# A minibinder against a Leptospira anti-anti-sigma factor

The surface covered by the binder combined hydrophobic side chains with charged ones, contributed by helices, loops and a strand. It belonged to an anti-anti-sigma factor from an unclassified Leptospira. All structures and binding outcomes described here came from computation, and none was measured.

Target sequence: MGMDELQIGYEKIESVMIFKFQGNINSFTSQRFLDALRKPLRQGAIILDLEDVNLITSQGIVALKELAELSFMNKSRVLLLNLSSSVKQVFEMAGIKNLFLVPENEEIAMKIASRPYR

Starting binder, 75 residues: NEDDDDLDEEIYLNDEIVKYSVLADRALFRLNEYFANGGGGFSPESAEELIRKYQYAERKIPELIEELREVRRRR

Here is the predicted structure of the unmutated complex.
Amino acid sequence: MGMDELQIGYEKIESVMIFKFQGNINSFTSQRFLDALRKPLRQGAIILDLEDVNLITSQGIVALKELAELSFMNKSRVLLLNLSSSVKQVFEMAGIKNLFLVPENEEIAMKIASRPYR
Amino acid sequence: NEDDDDLDEEIYLNDEIVKYSVLADRALFRLNEYFANGGGGFSPESAEELIRKYQYAERKIPELIEELREVRRRR
């Protein structure tokens, strides 16, 4: 898969949208990443399955920070699932670990997504 | 139901951690813009207020994380 590729799929389960991303989040793909999530995030909490995300670059980190800002502005949760160990390390080194909820599994993520935002 | 109350408290604490993390990131971003533009020029207290907001959020986050850990231990 090339550096400028990001495959984006989604499904809706019990009124919650779950997005699956495959590939990289970088300067070539970050706008597509954000564009896919902006409208869903206005409608409610979203779950992002990052199992097949291989690389997040500095421009990918900028996009994630913008996503967290949108989450705060819309009072809508962004829940992340299945971060690889390398992506977790990028989150730690970039200092963005606490910008997102990272539930243990999809079941817990669905429970959190269904609860009202305080 | 105590189990539901603990879950709701865990979710609240997670929401608060995200909130202060976003506020800290926002304050830092604005500070970087301020200094990149030669100090802003209009109000030194604007940078000072951003520093205070950043520091407050950075102090809150570890307190909330510890509180979250205690809630999770009861679960």

The binder laid its first helix across this surface. The early turns met target I112, R115 and R118, the middle crossed R77 and the stretch from N98 to L101, and the later turns reached the target helix bearing K65, A68, E69 and F72. Each mutant was compared with the baseline, meaning the best design up to that point. Substitutions always refer to the binder.

## Along the binder's first helix

S21L replaced a serine that hydrogen-bonded to the backbone of target N98 and lay against N98 and L99. The predicted consequence for complex formation was a loss. Leucine touched only L99, and binder V18 lost target F100 and L101, although contacts appeared near the binder's N-terminus. The larger side chain may have nudged the helix out of its seat.

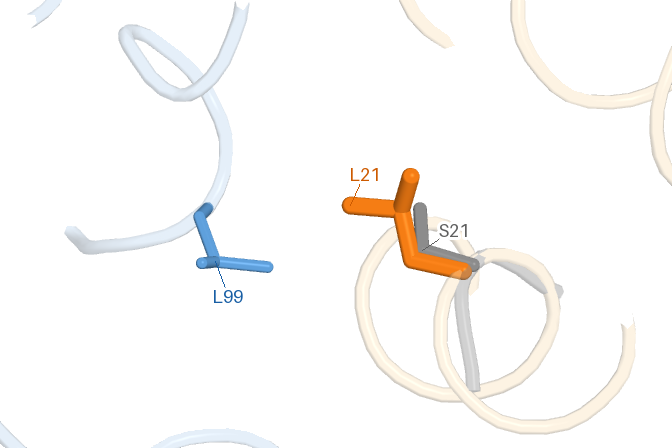
S21L beside target L99, with the old binder superimposed on the new pose; close-ups show the old side chain in gray, the new one in orange and target residues in blue. Throughout, dashed lines are the polar contacts of just the one model drawn; the text goes by what most predictions agree on, which may be fewer bonds.

D8V/V18F/S21K/V22I changed that serine along with D8, which paired with target R115; V18, which rested on L99, F100 and L101; and V22, which met A68, E69 and F72. When this mutant was modeled, the complex was severely destabilized. No reliable pose emerged. Crowding at positions 18 and 21 was plausible, but no single substitution could be blamed.

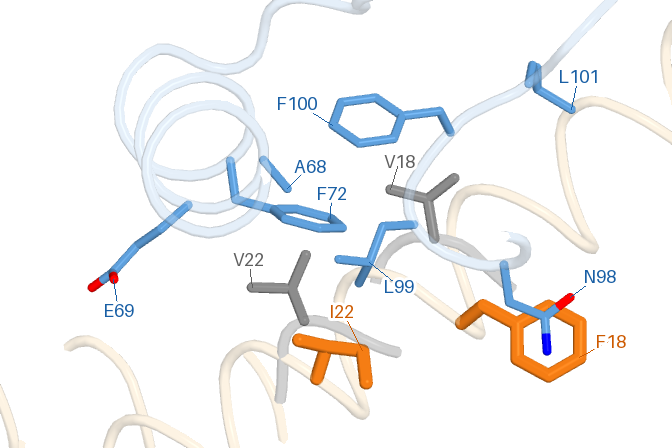
V18F and V22I with target A68, E69, F72 and N98 to L101.

D15S/L23M/D25L removed the aspartates that formed salt bridges with target R77 and K65, and exchanged a leucine touching F72. The substitutions badly compromised predicted affinity. The binder could not be placed with confidence. Leaving both basic residues without their partners may have contributed.

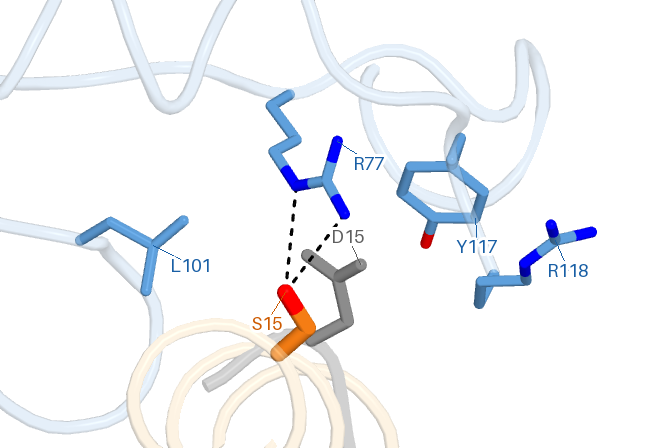
D15S with target R77, L101, Y117 and R118.

D8L/V18T/L23R altered the partner of target R115, the valine on L99 to L101, and the leucine on F72. The computed result was a large loss in complex formation. Without a trustworthy pose, the cause remained open, though putting a hydroxyl and a charge against nonpolar surfaces is usually costly.

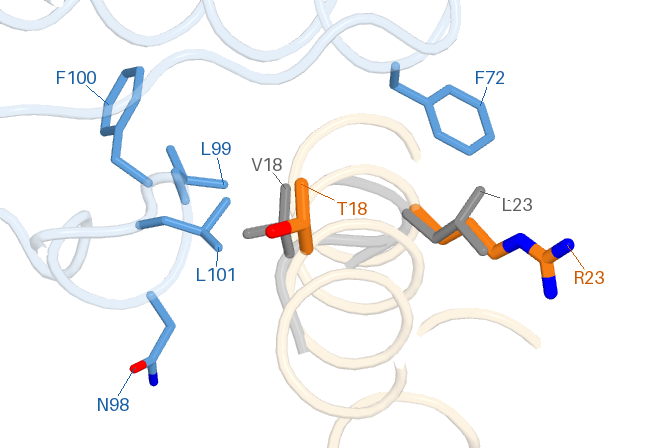
V18T and L23R, overlaid on the baseline pose, with target F72 and N98 to L101.

I17E exchanged an isoleucine that leaned on target N98. In the model, the complex was strongly destabilized, and no dependable arrangement was found. Because this substitution came alone, it marked position 17 as sensitive. A carboxylate there probably gave up water without finding a compensating positive charge.

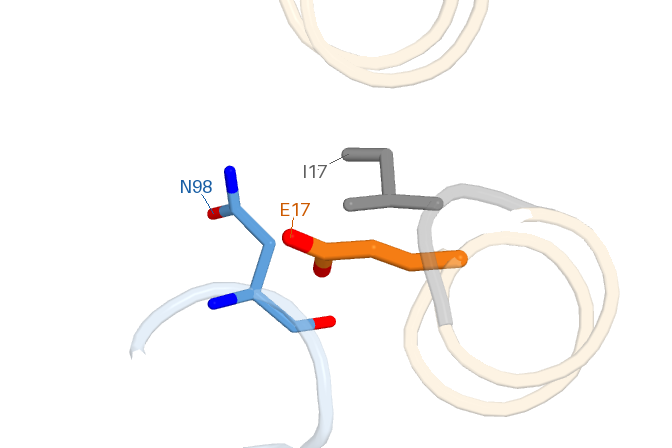
I17E, overlaid on the baseline pose, beside target N98.

E9L/I11H/Y12Q changed a glutamate with no lasting target contact, an isoleucine against target I112 and R115, and a tyrosine against R118. Predicted affinity fell sharply, and the binding geometry became uncertain. The polar replacements at 11 and 12 may have covered I112 and the arginines' hydrocarbon stems less well.

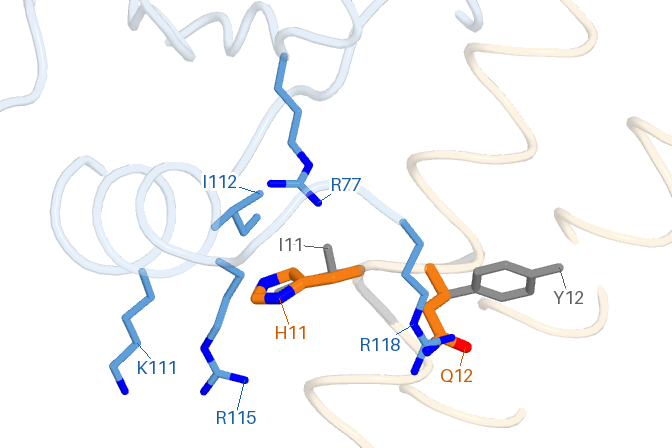
I11H and Y12Q, overlaid on the baseline pose, with target R77, K111, I112, R115 and R118.

## Around target F72 and L101

V22I, this time alone, lengthened the valine that touched target A68, E69 and F72. The predicted effect on complex formation was a gain, and this mutant became the baseline. Isoleucine kept A68 and F72 but no longer touched E69. It may have fitted this backbone more snugly, although the contacts did not explain the improvement.

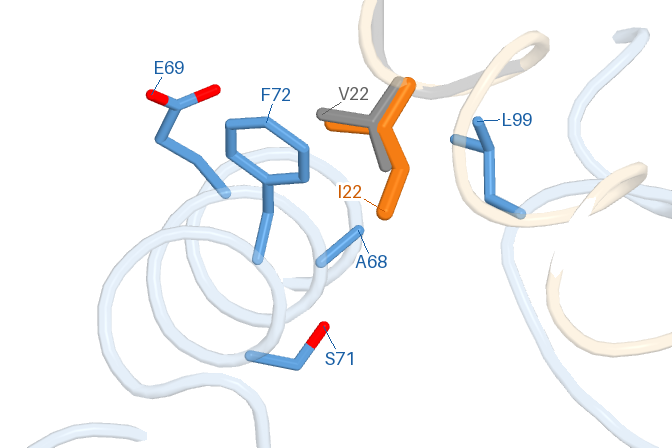
V22I with target A68, E69, S71, F72 and L99.

I11V/N14V/K19E/I22F replaced I11 on target I112 and R115, N14 on L101, K19 on F72, and the new isoleucine on A68 and F72. The modeled complex was greatly destabilized. The binder shifted: its F22 met target E69, F72 and M73, its V14 spread over L99 to L101, and its V18 lost F100 and L101. New salt bridges, including binder E19 with target R118, did not compensate. The bulky phenylalanine possibly drove the shift, but it was not tested alone.

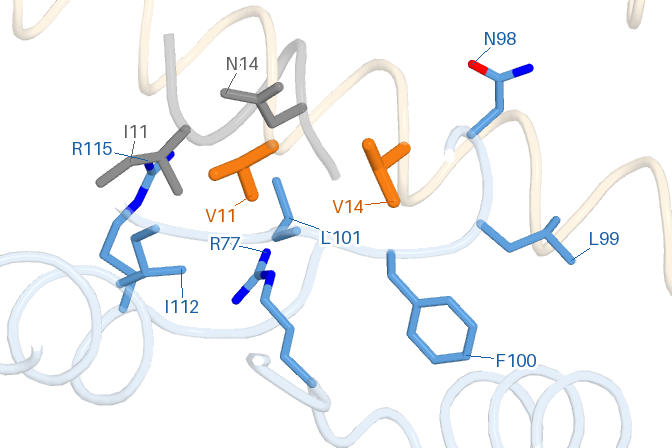
I11V and N14V with target R77, N98 to L101, I112 and R115.

K19R/K53I/I65Q changed the lysine on target F72 and two residues of the binder's second helix: K53, which had no persistent target contact, and I65, which only grazed N98. The combination boosted predicted affinity, and all three substitutions were carried forward. R19 retained F72 and added packing and a hydrogen bond to target Y117, while positions 53 and 65 gained no contacts. Arginine's longer reach and flat, hydrogen-bonding tip offered a plausible explanation, though its share was not isolated.

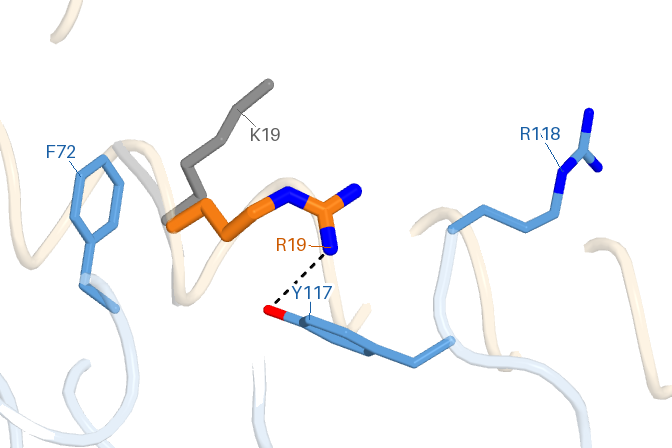
K19R with target F72, Y117 and R118.

## Target R77 and the C-terminal tail

D8S/N14Q/D15H/R19N replaced the aspartates paired with target R115 and R77, the asparagine on L101, and the arginine spanning F72 and Y117. For complex formation, the prediction was a heavy loss. No credible pose remained, perhaps because several polar anchors had been removed together.

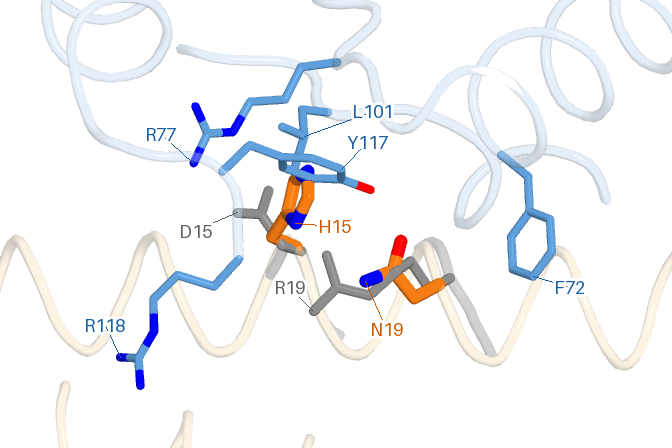
D15H and R19N, overlaid on the baseline pose, with target F72, R77, L101, Y117 and R118.

D15Q singled out the aspartate that formed a salt bridge with target R77 and lay against Y117. When it was modeled, the complex was severely destabilized. Glutamine still hydrogen-bonded to R77 and touched Y117, but the charge pair was gone, as was the hydrogen bond from binder R19 to Y117. A neutral side chain apparently could not stand in for the carboxylate, consistent with the mutants carrying serine or histidine here.

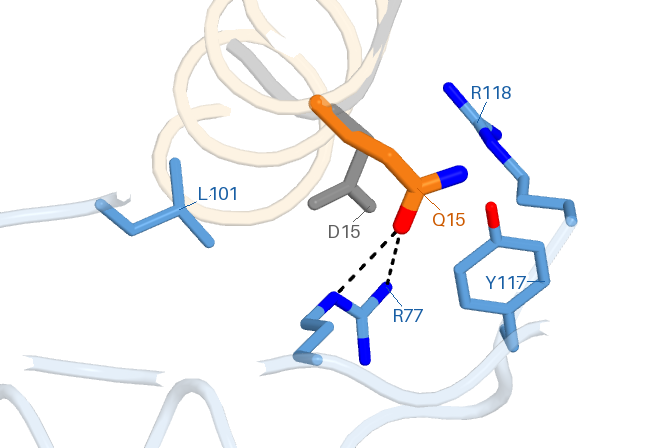
D15Q with target R77, L101, Y117 and R118.

Y12W/R19Y/L23M exchanged the tyrosine on target R118, the arginine on F72 and Y117, and the leucine on F72. These changes compromised predicted affinity. W12 made no stable contact, Y19 traded Y117 for R118, and M23 stayed on F72. Giving up the bond to Y117 may have helped outweigh a new salt bridge between binder E16 and target R118.

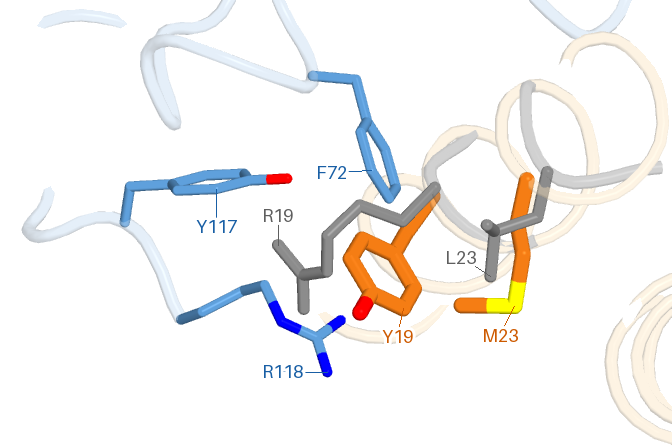
R19Y and L23M with target F72, Y117 and R118.

I11Y/V18W/R26Y put aromatic rings in place of the isoleucine on target I112 and R115, the valine on L99 to L101, and the arginine paired with E69. The computed consequence was a large loss in complex formation. The binder had no well-defined position. The rings at 11 and 18 may have been too large, and removing the charge at 26 could also have mattered.

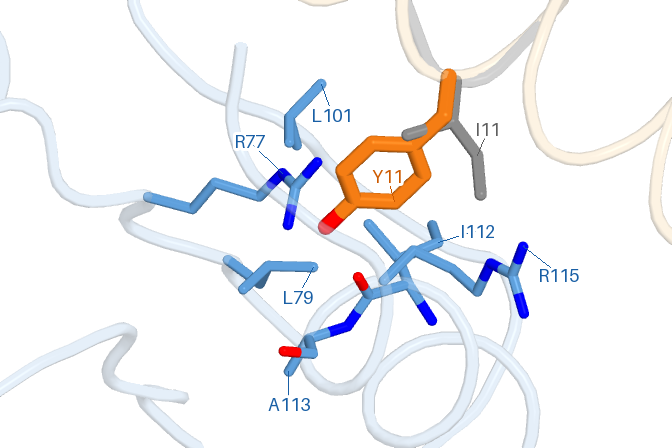
I11Y, overlaid on the baseline pose, with target R77, L79, L101, I112, A113 and R115.

## The edge at target K111 and I112

L7F enlarged a leucine that rested on target K111. The modeled stability of the complex was essentially unaffected, so the baseline stayed. Phenylalanine reached R115 as well, and binder D4 formed a salt bridge with that arginine. These peripheral contacts were perhaps too exposed to add much.

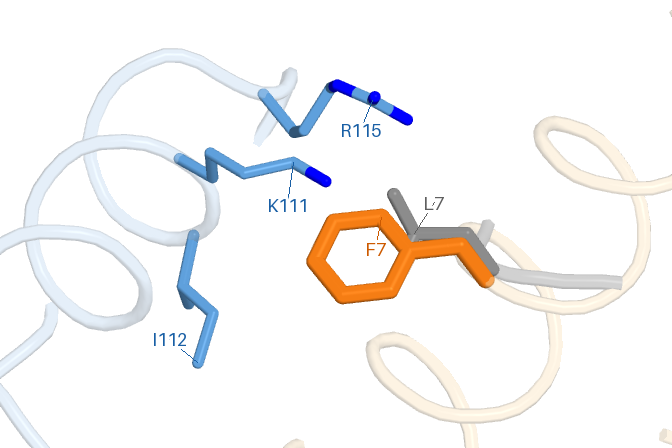
L7F with target K111, I112 and R115.

L7F/I11V/N14L/D25N combined that substitution with changes to I11 on target I112 and R115, N14 on L101, and D25, which touched L99 and paired with K65. Together they boosted predicted affinity, and all four entered the baseline. F7 now covered K111, I112 and R115, V11 and L14 kept their predecessors' partners, and N25 only brushed K65 and L99. Leucine probably suited nonpolar L101 better than asparagine had, and the smaller valine may have made room for F7. Neither idea was tested separately.

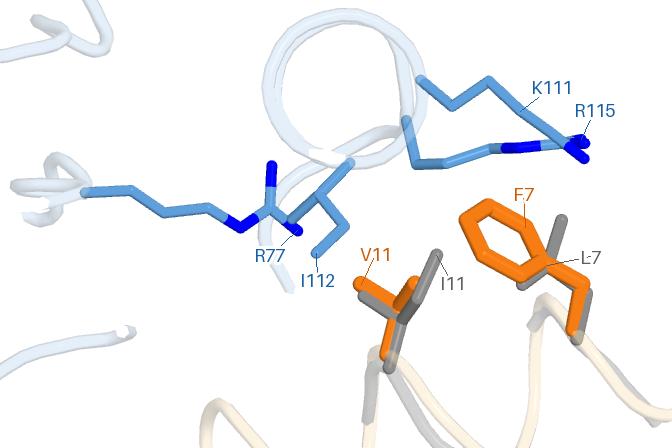
I11V and L7F with target R77, K111, I112 and R115.

## The helical turn near target N98 and A68

Y20H replaced a tyrosine that had no sustained contact with the target. It made no appreciable difference to predicted complex formation and was not kept. Histidine found no partner either, although binder N25 settled against target L99. Position 20 seemed to lie outside the working interface.

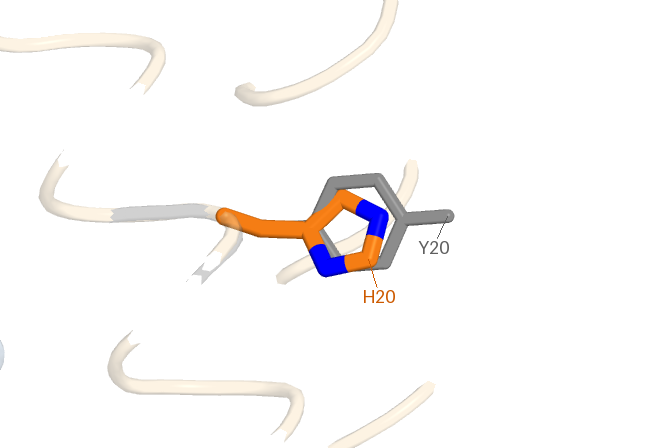
Y20H, with no target residue near enough to be drawn.

S21G removed a serine side chain that, in this baseline, touched target N98 without the earlier hydrogen bond. When it was modeled, the complex was about as stable as before, and serine was retained. Glycine only skimmed N98 and L99, while binder I22 and N25 gained contact with L99. Set beside the leucine and lysine mutants, this suggested that small size mattered more here than the hydroxyl.

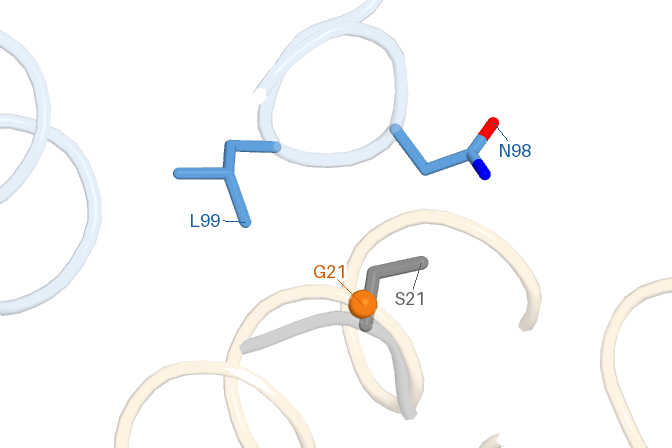
S21G with target N98 and L99.

I22S put a small polar residue in place of the isoleucine on target A68 and F72. The substitution largely spared predicted affinity, and the baseline was unchanged. S22 touched only F72, while binder S21 regained its hydrogen bond to the N98 backbone and its contact with L99. That recovery may have offset the lost packing. Despite the earlier gain from V22I, hydrophobic bulk at 22 appeared dispensable in this background.

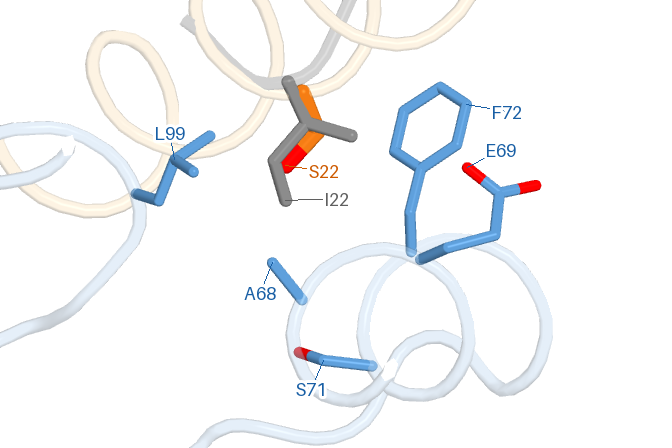
I22S with target A68, E69, S71, F72 and L99.

## The interface as a whole

The best design carried L7F/I11V/N14L/K19R/V22I/D25N/K53I/I65Q. It was predicted to bind far better than the starting design, and its interface was modeled with confidence.

Final sequence: NEDDDDFDEEVYLLDEIVRYSILANRALFRLNEYFANGGGGFSPESAEELIRIYQYAERKIPELQEELREVRRRR

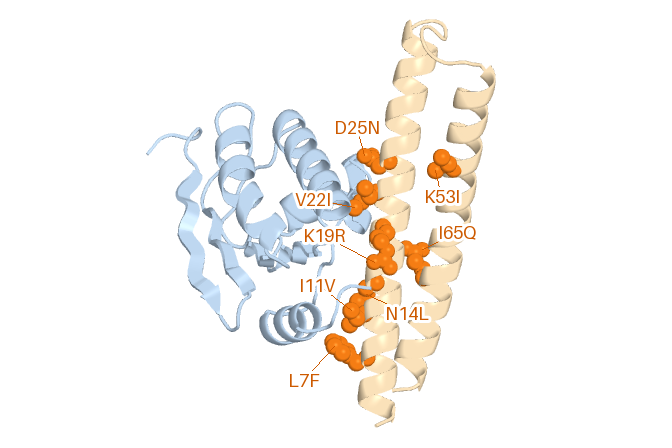
The final complex, with the target in pale blue, the binder in pale orange and the side chains that differ from the start as orange spheres.

The predictions favored a helix with compact hydrophobic side chains beside well-placed charges. The clearest evidence supported aspartate at 15, paired with target R77, and nonpolar isoleucine over glutamate at 17, against N98. Combined substitutions pointed, less directly, to aliphatic residues at 11, 14 and 18 over target I112 and L99 to L101, and to arginine at 19 reaching F72 and Y117.

Around this center, the favored design placed F7 on target K111, I112 and R115, Y12 on R118, and I22 and L23 on F72. It kept salt bridges from binder D8 to target R115 and from binder R26 to target E69, though neither was tested alone. The bridge to target K65 could be given up, and positions 20 and 22 allowed some variation.

The predictions argued against neutralizing position 15, putting a negative charge at 17 or enlarging the small residue at 21. With less certainty, they also disfavored aromatic or polar side chains at 11 and 18, where the best design used valine.